# Editing a nanobody against a bacterial pleckstrin homology domain

The starting design was a 114-residue nanobody modelled against a pleckstrin homology domain-containing protein from Actinomycetes. All structures and outcomes here were computed, not measured.

Target: MAEMKVSGAELTVEFSRREQTWLHRSSLTVPLASVRQVTRVDRPLSVARGSRNGLVVSGFAKIGFWGVMVGPRQLVAAYRGKPGLHILLDRTPDGEKVDELVLSLDDADQLAELVGQRLGKS

Starting nanobody: QVQLQESGGGLVQAGGSLRLSCAASGSVSSDDSMGWYRQAPGKQREFVAISANGRIVIAGSVKGRFTISRDNAKNTVYLQMNSLEPEDTAVYYCNVRKDGRSYWGQGTQVTVSA

Modelled complex:
């Protein structure tokens, strides 16, 4: 599964080796200022919708990009029975073209709260 | 130097609605984090919703039912609670984070009967 941390003014997601194969990166870092909304979700698998470029193991895992043609482009690493976060992002000029993160994460409740506490001026 | 006063709690039947308010005394800007936490009897406190600079973090258990909003001119944060369930029964606390410090209200009781 992916791991997420909040450090300074940035949110960083580090991917497992299997996830890197489908996401073509070891990590993703975005500014906290680009985070528009975070929702803790019980079933991240159900959040990924639309056309895809990635892995689906039916009912068990989704890894890759969703919304490829139209709608929000989602970076997805989601697993059955593994709660996580649905994160809405504003794009930055130099950043990845990703509108949403859909991630299964350990400690999802604690991570959501930490992001919420860091949304304000420090 | 931030004092918080919650209001709007009470007893409501399942499916009902309540609106919580939290007024802050002292200097609080739109850059400061304001939000809501809750604690049910015998459970750990949990976040409900947090907002700063128009950005939001929301707990999944209340997504689509609860809405956080702010009136910066009145230094007040609101929690609109719709479609209330007995599991929402808790003491609801207002929180402000400013300059690395957390400030808490005294809490307001919300009780949802079946």
């Amino acid at each position: 599964m992916a791991e997420m941390k909040v450090s300074g003014a940035e949110l960083t997601v580090e991917f497992s080796r299997r996830e890197q194969t489908w996401l073509h990166r070891s990590s993703l870092t975005v500014p906290l200022a680009s985070v528009r909304q975070v929702t803790r979700v019980d079933r991240p698998l159900s959040v990924a919708r639309g056309s895809r470029n990635g892995l689906v193991v039916s009912g068990f895992a989704k890894i890759g990009f969703w919304g490829v043609m139209v709608g929000p482009r989602q970076l997805v690493a989601a697993y059955r029975g593994k709660p996580g976060l649905h994160i809405l992002l504003d794009r930055t000029p130099d950043g990845e073209k990703v509108d949403e993160l859909v991630l299964s994460l350990d400690d999802a409740d604690q991570l959501a709260e930490l992001v919420g506490q860091r949304l304000g001026k420090s | 130097q931030v004092q918080l006063q919650e209001s709007g709690g009470g007893l409501v039947q399942a499916g009902g609605s309540l609106r919580l308010s939290c007024a802050a005394s002292g200097s609080v800007s739109s850059d400061d984090s304001m939000g809501w936490y809750r604690q049910a009897p015998g459970k750990q406190r949990e976040f409900v919703a947090i907002s700063a600079n128009g950005r939001i973090v929301i707990a999944g258990s209340v997504k689509g039912r609860f809405t956080i909003s702010r009136d910066n001119a009145k230094n007040t944060v609101y929690l609109q609670m719709n479609s209330l369930e007995p599991e929402d029964t808790a003491v609801y606390y207002c929180n402000v984070r400013k300059d690395g410090r957390s400030y808490w209200g005294q809490g307001t009781q919300v009780t949802v009967s079946a």

Residues are numbered sequentially along each chain, not by an antibody scheme. The nanobody's CDR2 ran alongside the target strand R36–R40, with I56, I58 and framework G60 forming backbone-to-backbone hydrogen bonds. Nanobody Y37, F47, I50, V57 and R97 met the target helix spanning D109–L119, while CDR1 reached the tail beyond it.

Each mutant was compared with the reference, the best design up to that point. All edits are to the nanobody.

## 1. I58L

I58L ranked better and became the reference. This CDR2 position kept its backbone hydrogen bonds to target V38 and R40 but stopped resting against T39, and nanobody I50 lost contact with target E113. The contacts do not explain the gain.

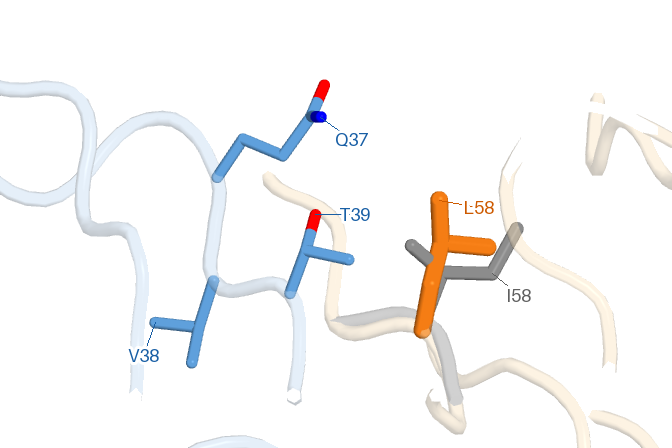
I58L beside target Q37, V38 and T39, with the old side chain gray, the new one orange and the target's residues blue. Throughout, dashed lines are the polar contacts of just the one model drawn; some don't hold up in repeat predictions, and the text doesn't count them.

## 2. V57G

With V57G, the modelled interaction got much weaker. The CDR2 valine had nestled between strand and helix against target V38, A112, V115, G116 and L119, whereas glycine only grazed V38 and L119. Removing the side chain probably left this hydrophobic pocket empty and the backbone more flexible.

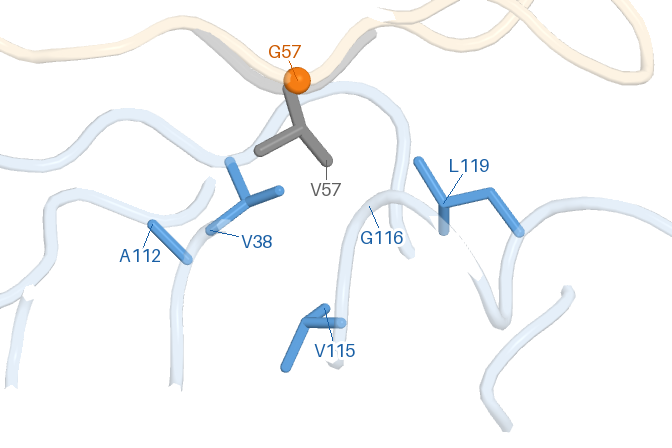
V57G with target V38, A112, V115, G116 and L119.

## 3. N53G/R55N

N53G/R55N came out far behind in the prediction, with no reliable placement on the target. In CDR2, N53 had only brushed target L119, but R55 had hydrogen-bonded to the backbone of target A33 and V35 and lain against R36 and L119. Losing arginine's reach is the likelier cause, though neither edit was tested alone.

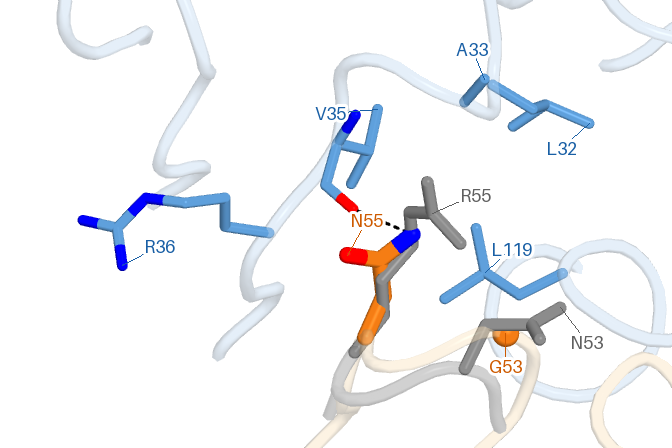
N53G/R55N near target L32, A33, V35, R36 and L119.

## 4. L58A

L58A ranked worse. Alanine made the same backbone hydrogen bonds to target V38 and R40, so the contacts leave the loss unexplained. Its lower preference for strand conformations may have contributed.

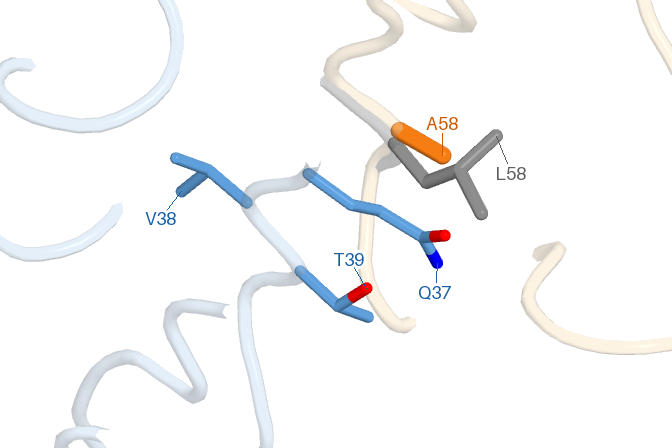
L58A beside target Q37, V38 and T39.

## 5. S29L/R55Y/G100V

The combination S29L/R55Y/G100V ranked far worse and gave no dependable pose. S29 in CDR1 had skimmed target K121, and G100 in CDR3 had no lasting contact. Suspicion again falls on position 55, since tyrosine cannot reproduce arginine's several hydrogen-bond donors, but the edits were not separated.

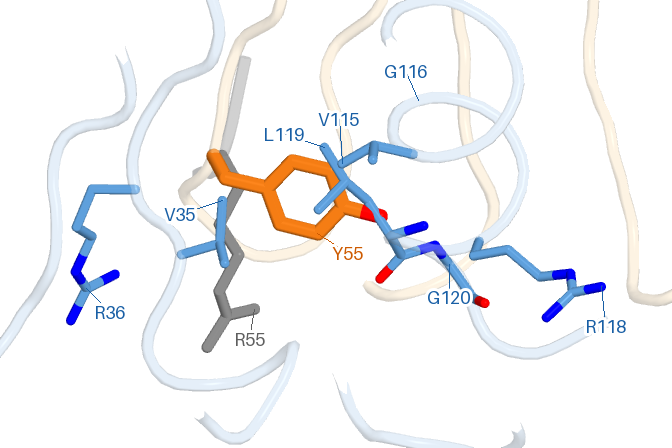
R55Y overlaid on the reference pose, near target V35, R36 and L119.

## 6. G54K/I56W/V57N

G54K/I56W/V57N came out behind in the prediction, and the nanobody sat differently. K54 found no stable partner, and W56 lost the backbone pairing with target R36 and V38, merely grazing V70. N57 left the hydrophobic pocket, a poor setting for an amide, and bonded to the backbone of target G71. Any of these CDR2 edits could have driven the move.

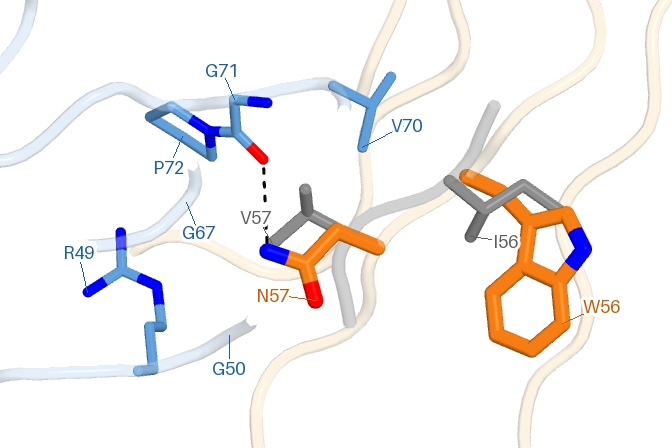
I56W/V57N with the reference overlaid on the mutant's pose, near target V70, G71 and P72.

## 7. S33V/A59T

The modelled interaction got stronger with S33V/A59T, which became the reference. In CDR1, position 33 exchanged a hydrogen bond to the backbone of target G120 for contact with Q117. T59 in CDR2 only brushed target T39 and R40, and nanobody I50 regained target E113. A nonpolar group against the helix end may have helped, but the two edits share the credit.

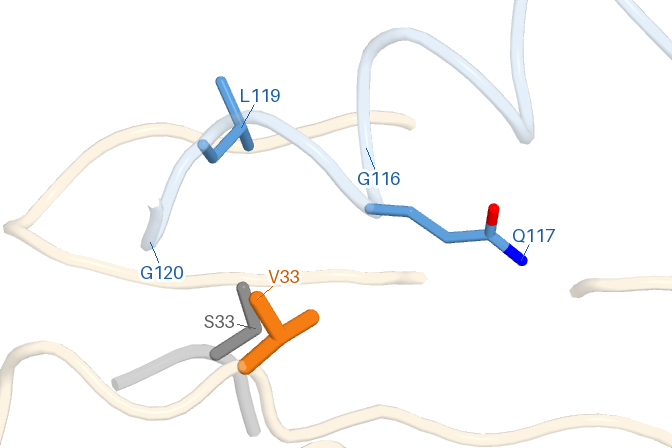
S33V with target G116, Q117, L119 and G120.

## 8. R55G/V57I/L58I

R55G/V57I/L58I ranked much worse, and no convincing complex emerged. Glycine removed the side chain behind R55's hydrogen bonds and, in this reference, a salt bridge to target D90. I57 added bulk at the pocket, while I58 undid an earlier gain. All three could have contributed.

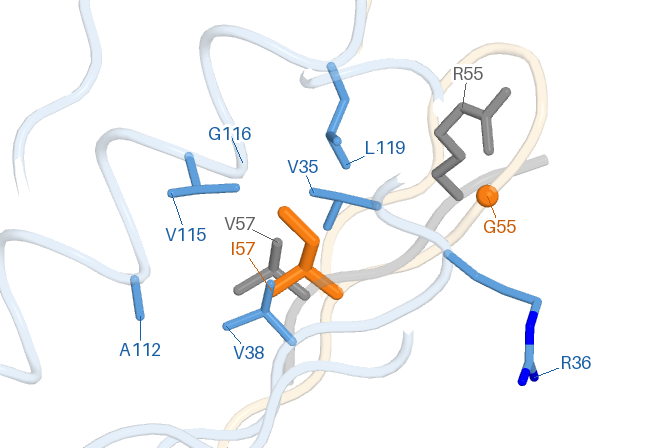
R55G/V57I overlaid on the reference pose, near target V35, R36, V38 and L119.

## 9. D31I/A52G/V57A

D31I/A52G/V57A came out ahead in the prediction and became the reference. I31 in CDR1 had no persistent contact. In CDR2, G52 touched target L119 more lightly than alanine had, and A57 only skimmed the pocket.

The gains appeared elsewhere: nanobody V33 reached target L119, Y37 hydrogen-bonded to target Q117, and N53 bonded to the backbone of target G120. Smaller side chains may have let the nanobody settle differently against the helix end.

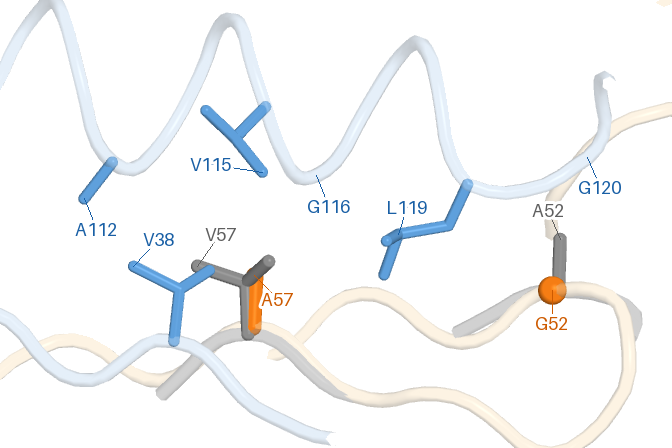
A52G/V57A with target V38, A112, V115, G116, L119 and G120.

## 10. I31D/S51T/A57V

I31D/S51T/A57V ranked about level, so the reference stayed. D31 formed a backbone hydrogen bond with target K121, T51 in CDR2 brushed target L119, and V57 refilled the pocket. Meanwhile, nanobody V33 and Y37 lost their respective contact and hydrogen bond with target Q117. Gains and losses apparently cancelled.

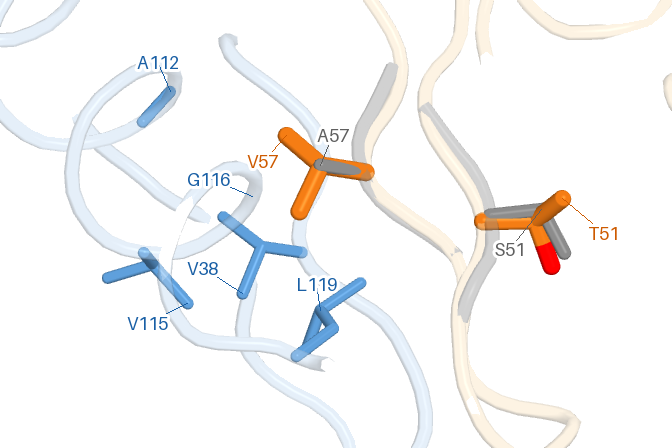
S51T/A57V with target V38, A112, V115, G116 and L119.

## 11. R97F

R97F made the modelled interaction far weaker and changed the pose. The CDR3 arginine had lain against target Q117, whereas phenylalanine met target D107, Q110 and L111. A long, flexible, polar side chain seems to suit the Q117 site better than a rigid ring.

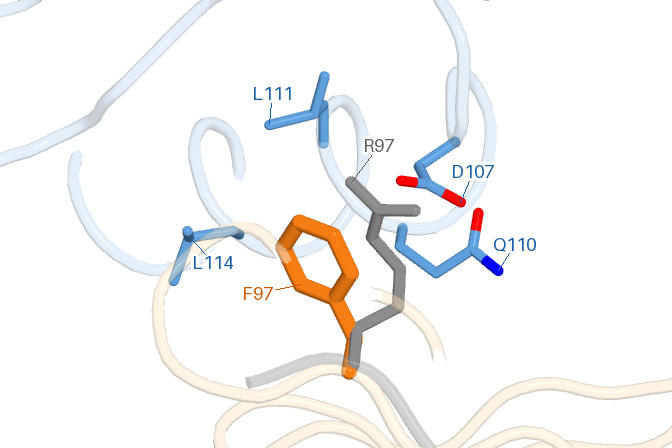
R97F with the reference overlaid on the mutant's pose, near target D107, Q110, L111 and L114.

## 12. A57V

On its own, A57V ranked worse. Valine made fuller contact with target V38, A112, V115 and G116, but nanobody V33 again lost target Q117, as did Y37's hydrogen bond. In this background, filling the pocket more seemed to cost contacts farther along the helix. The result also suggests that I31D, S51T or both offset valine in mutant 10.

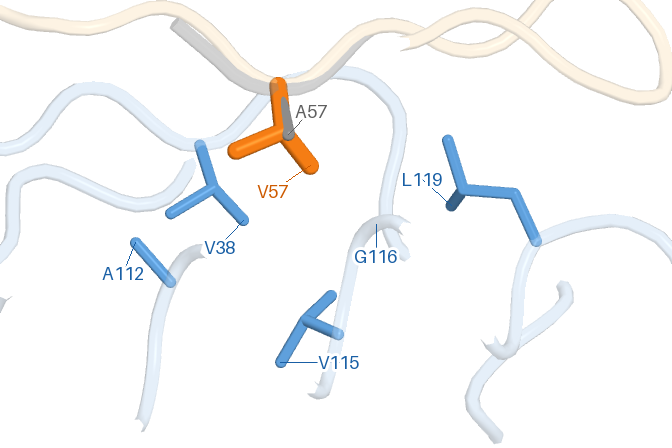
A57V with target V38, A112, V115, G116 and L119.

## 13. I31D/R97F

I31D/R97F fell far behind in the prediction and had no trustworthy pose. I31 had no regular target partner, while R97 had rested on target Q117. Since R97F alone had caused a large loss, it probably did so here too.

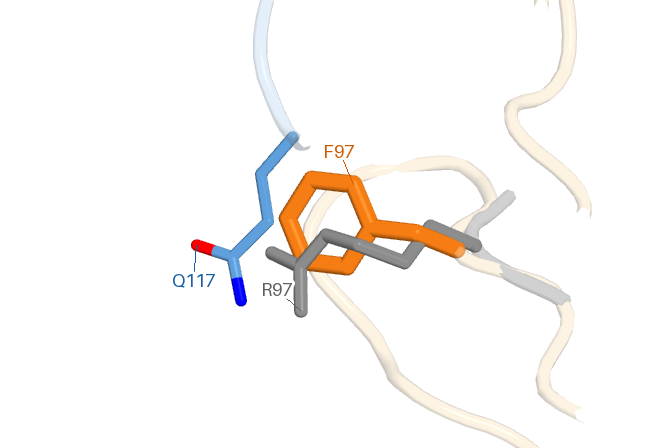
R97F overlaid on the reference pose, beside target Q117.

## 14. I50V

I50V ranked far worse. The shorter CDR2 side chain still touched target G116, but nanobody V33 lost target L119, and N53 lost its hydrogen bonds to the backbone of target L119 and G120. Glycine leaves a flat spot on a helix, and isoleucine's extra carbon may have seated the nanobody there in a way that supported these neighbouring contacts.

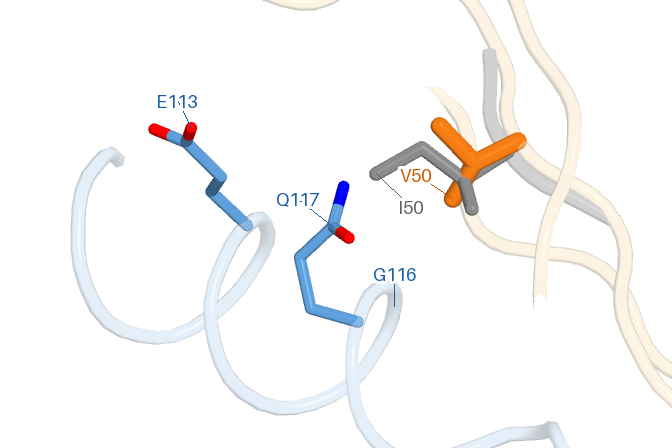
I50V with target E113, G116 and Q117.

## 15. I56V

I56V left the prediction essentially unchanged, and the reference was retained. Valine kept the backbone hydrogen bonds to target R36 and V38. Both residues are β-branched and favor strands, which may be what this position mainly needs.

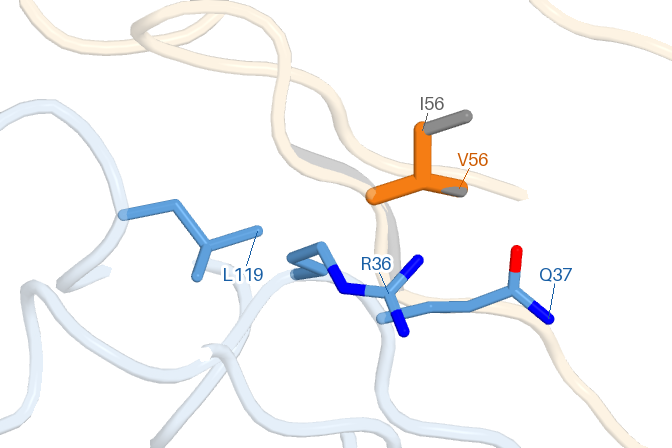
I56V with target R36, Q37 and L119.

## 16. V33N/A57V

With V33N/A57V, the modelled interaction became much weaker. N33 hydrogen-bonded to the backbone of target G116, Q117 and L119, and V57 filled the pocket. However, nanobody Y37 lost its bond to target Q117, and N53 lost its bonds to target L119 and G120. The drop exceeded that of A57V alone, suggesting that asparagine displaced N53 from the helix end at a net cost.

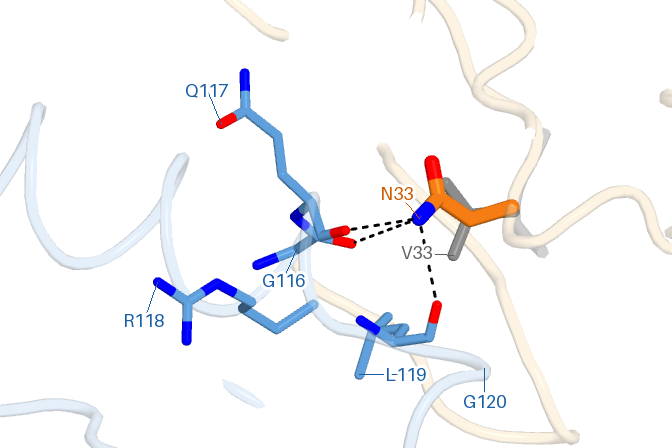
V33N with target G116, Q117, R118, L119 and G120.

## The final design

Mutant 9 was the best overall, carrying D31I/S33V/A52G/V57A/I58L/A59T. It ranked far better than the start, with a confidently predicted interface.

Final nanobody: QVQLQESGGGLVQAGGSLRLSCAASGSVSSIDVMGWYRQAPGKQREFVAISGNGRIALTGSVKGRFTISRDNAKNTVYLQMNSLEPEDTAVYYCNVRKDGRSYWGQGTQVTVSA

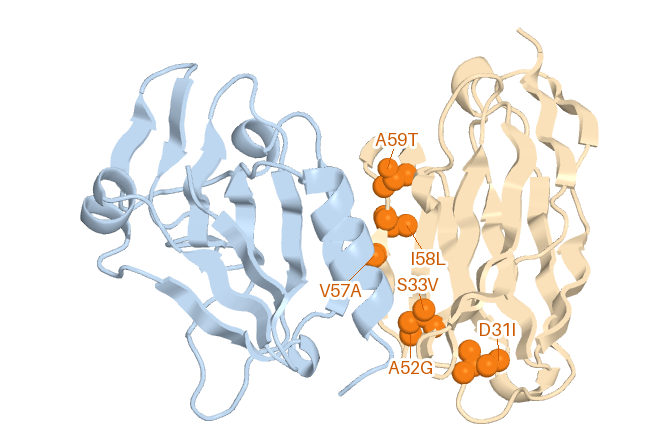
The final complex, with the target pale blue, the nanobody pale orange and side chains that differ from the start as orange spheres.

## What this target wants

The predictions favor a binder that pairs with the target's R36–R40 strand while covering the adjacent helix. Nanobody positions 56, 58 and 60 supplied the backbone pairing, with isoleucine or valine suiting 56 and leucine preferred at 58. R55 bonded beside the strand's start, and every mutant replacing it lost a reliable pose, although each carried other edits.

Along the helix, the models favor isoleucine at 50 over target G116, arginine at 97 against target Q117, and a small nonpolar residue at 57, where alanine beat valine in the final background. The best design also had V33 against the helix end, N53 bonding to the backbone there, and framework Y37 and F47 covering target E113.

The predictions argue against glycine at 57, a shorter residue at 50, phenylalanine at 97 and probably asparagine at 33. They also warn against adding local contacts at the expense of those around target Q117–G120.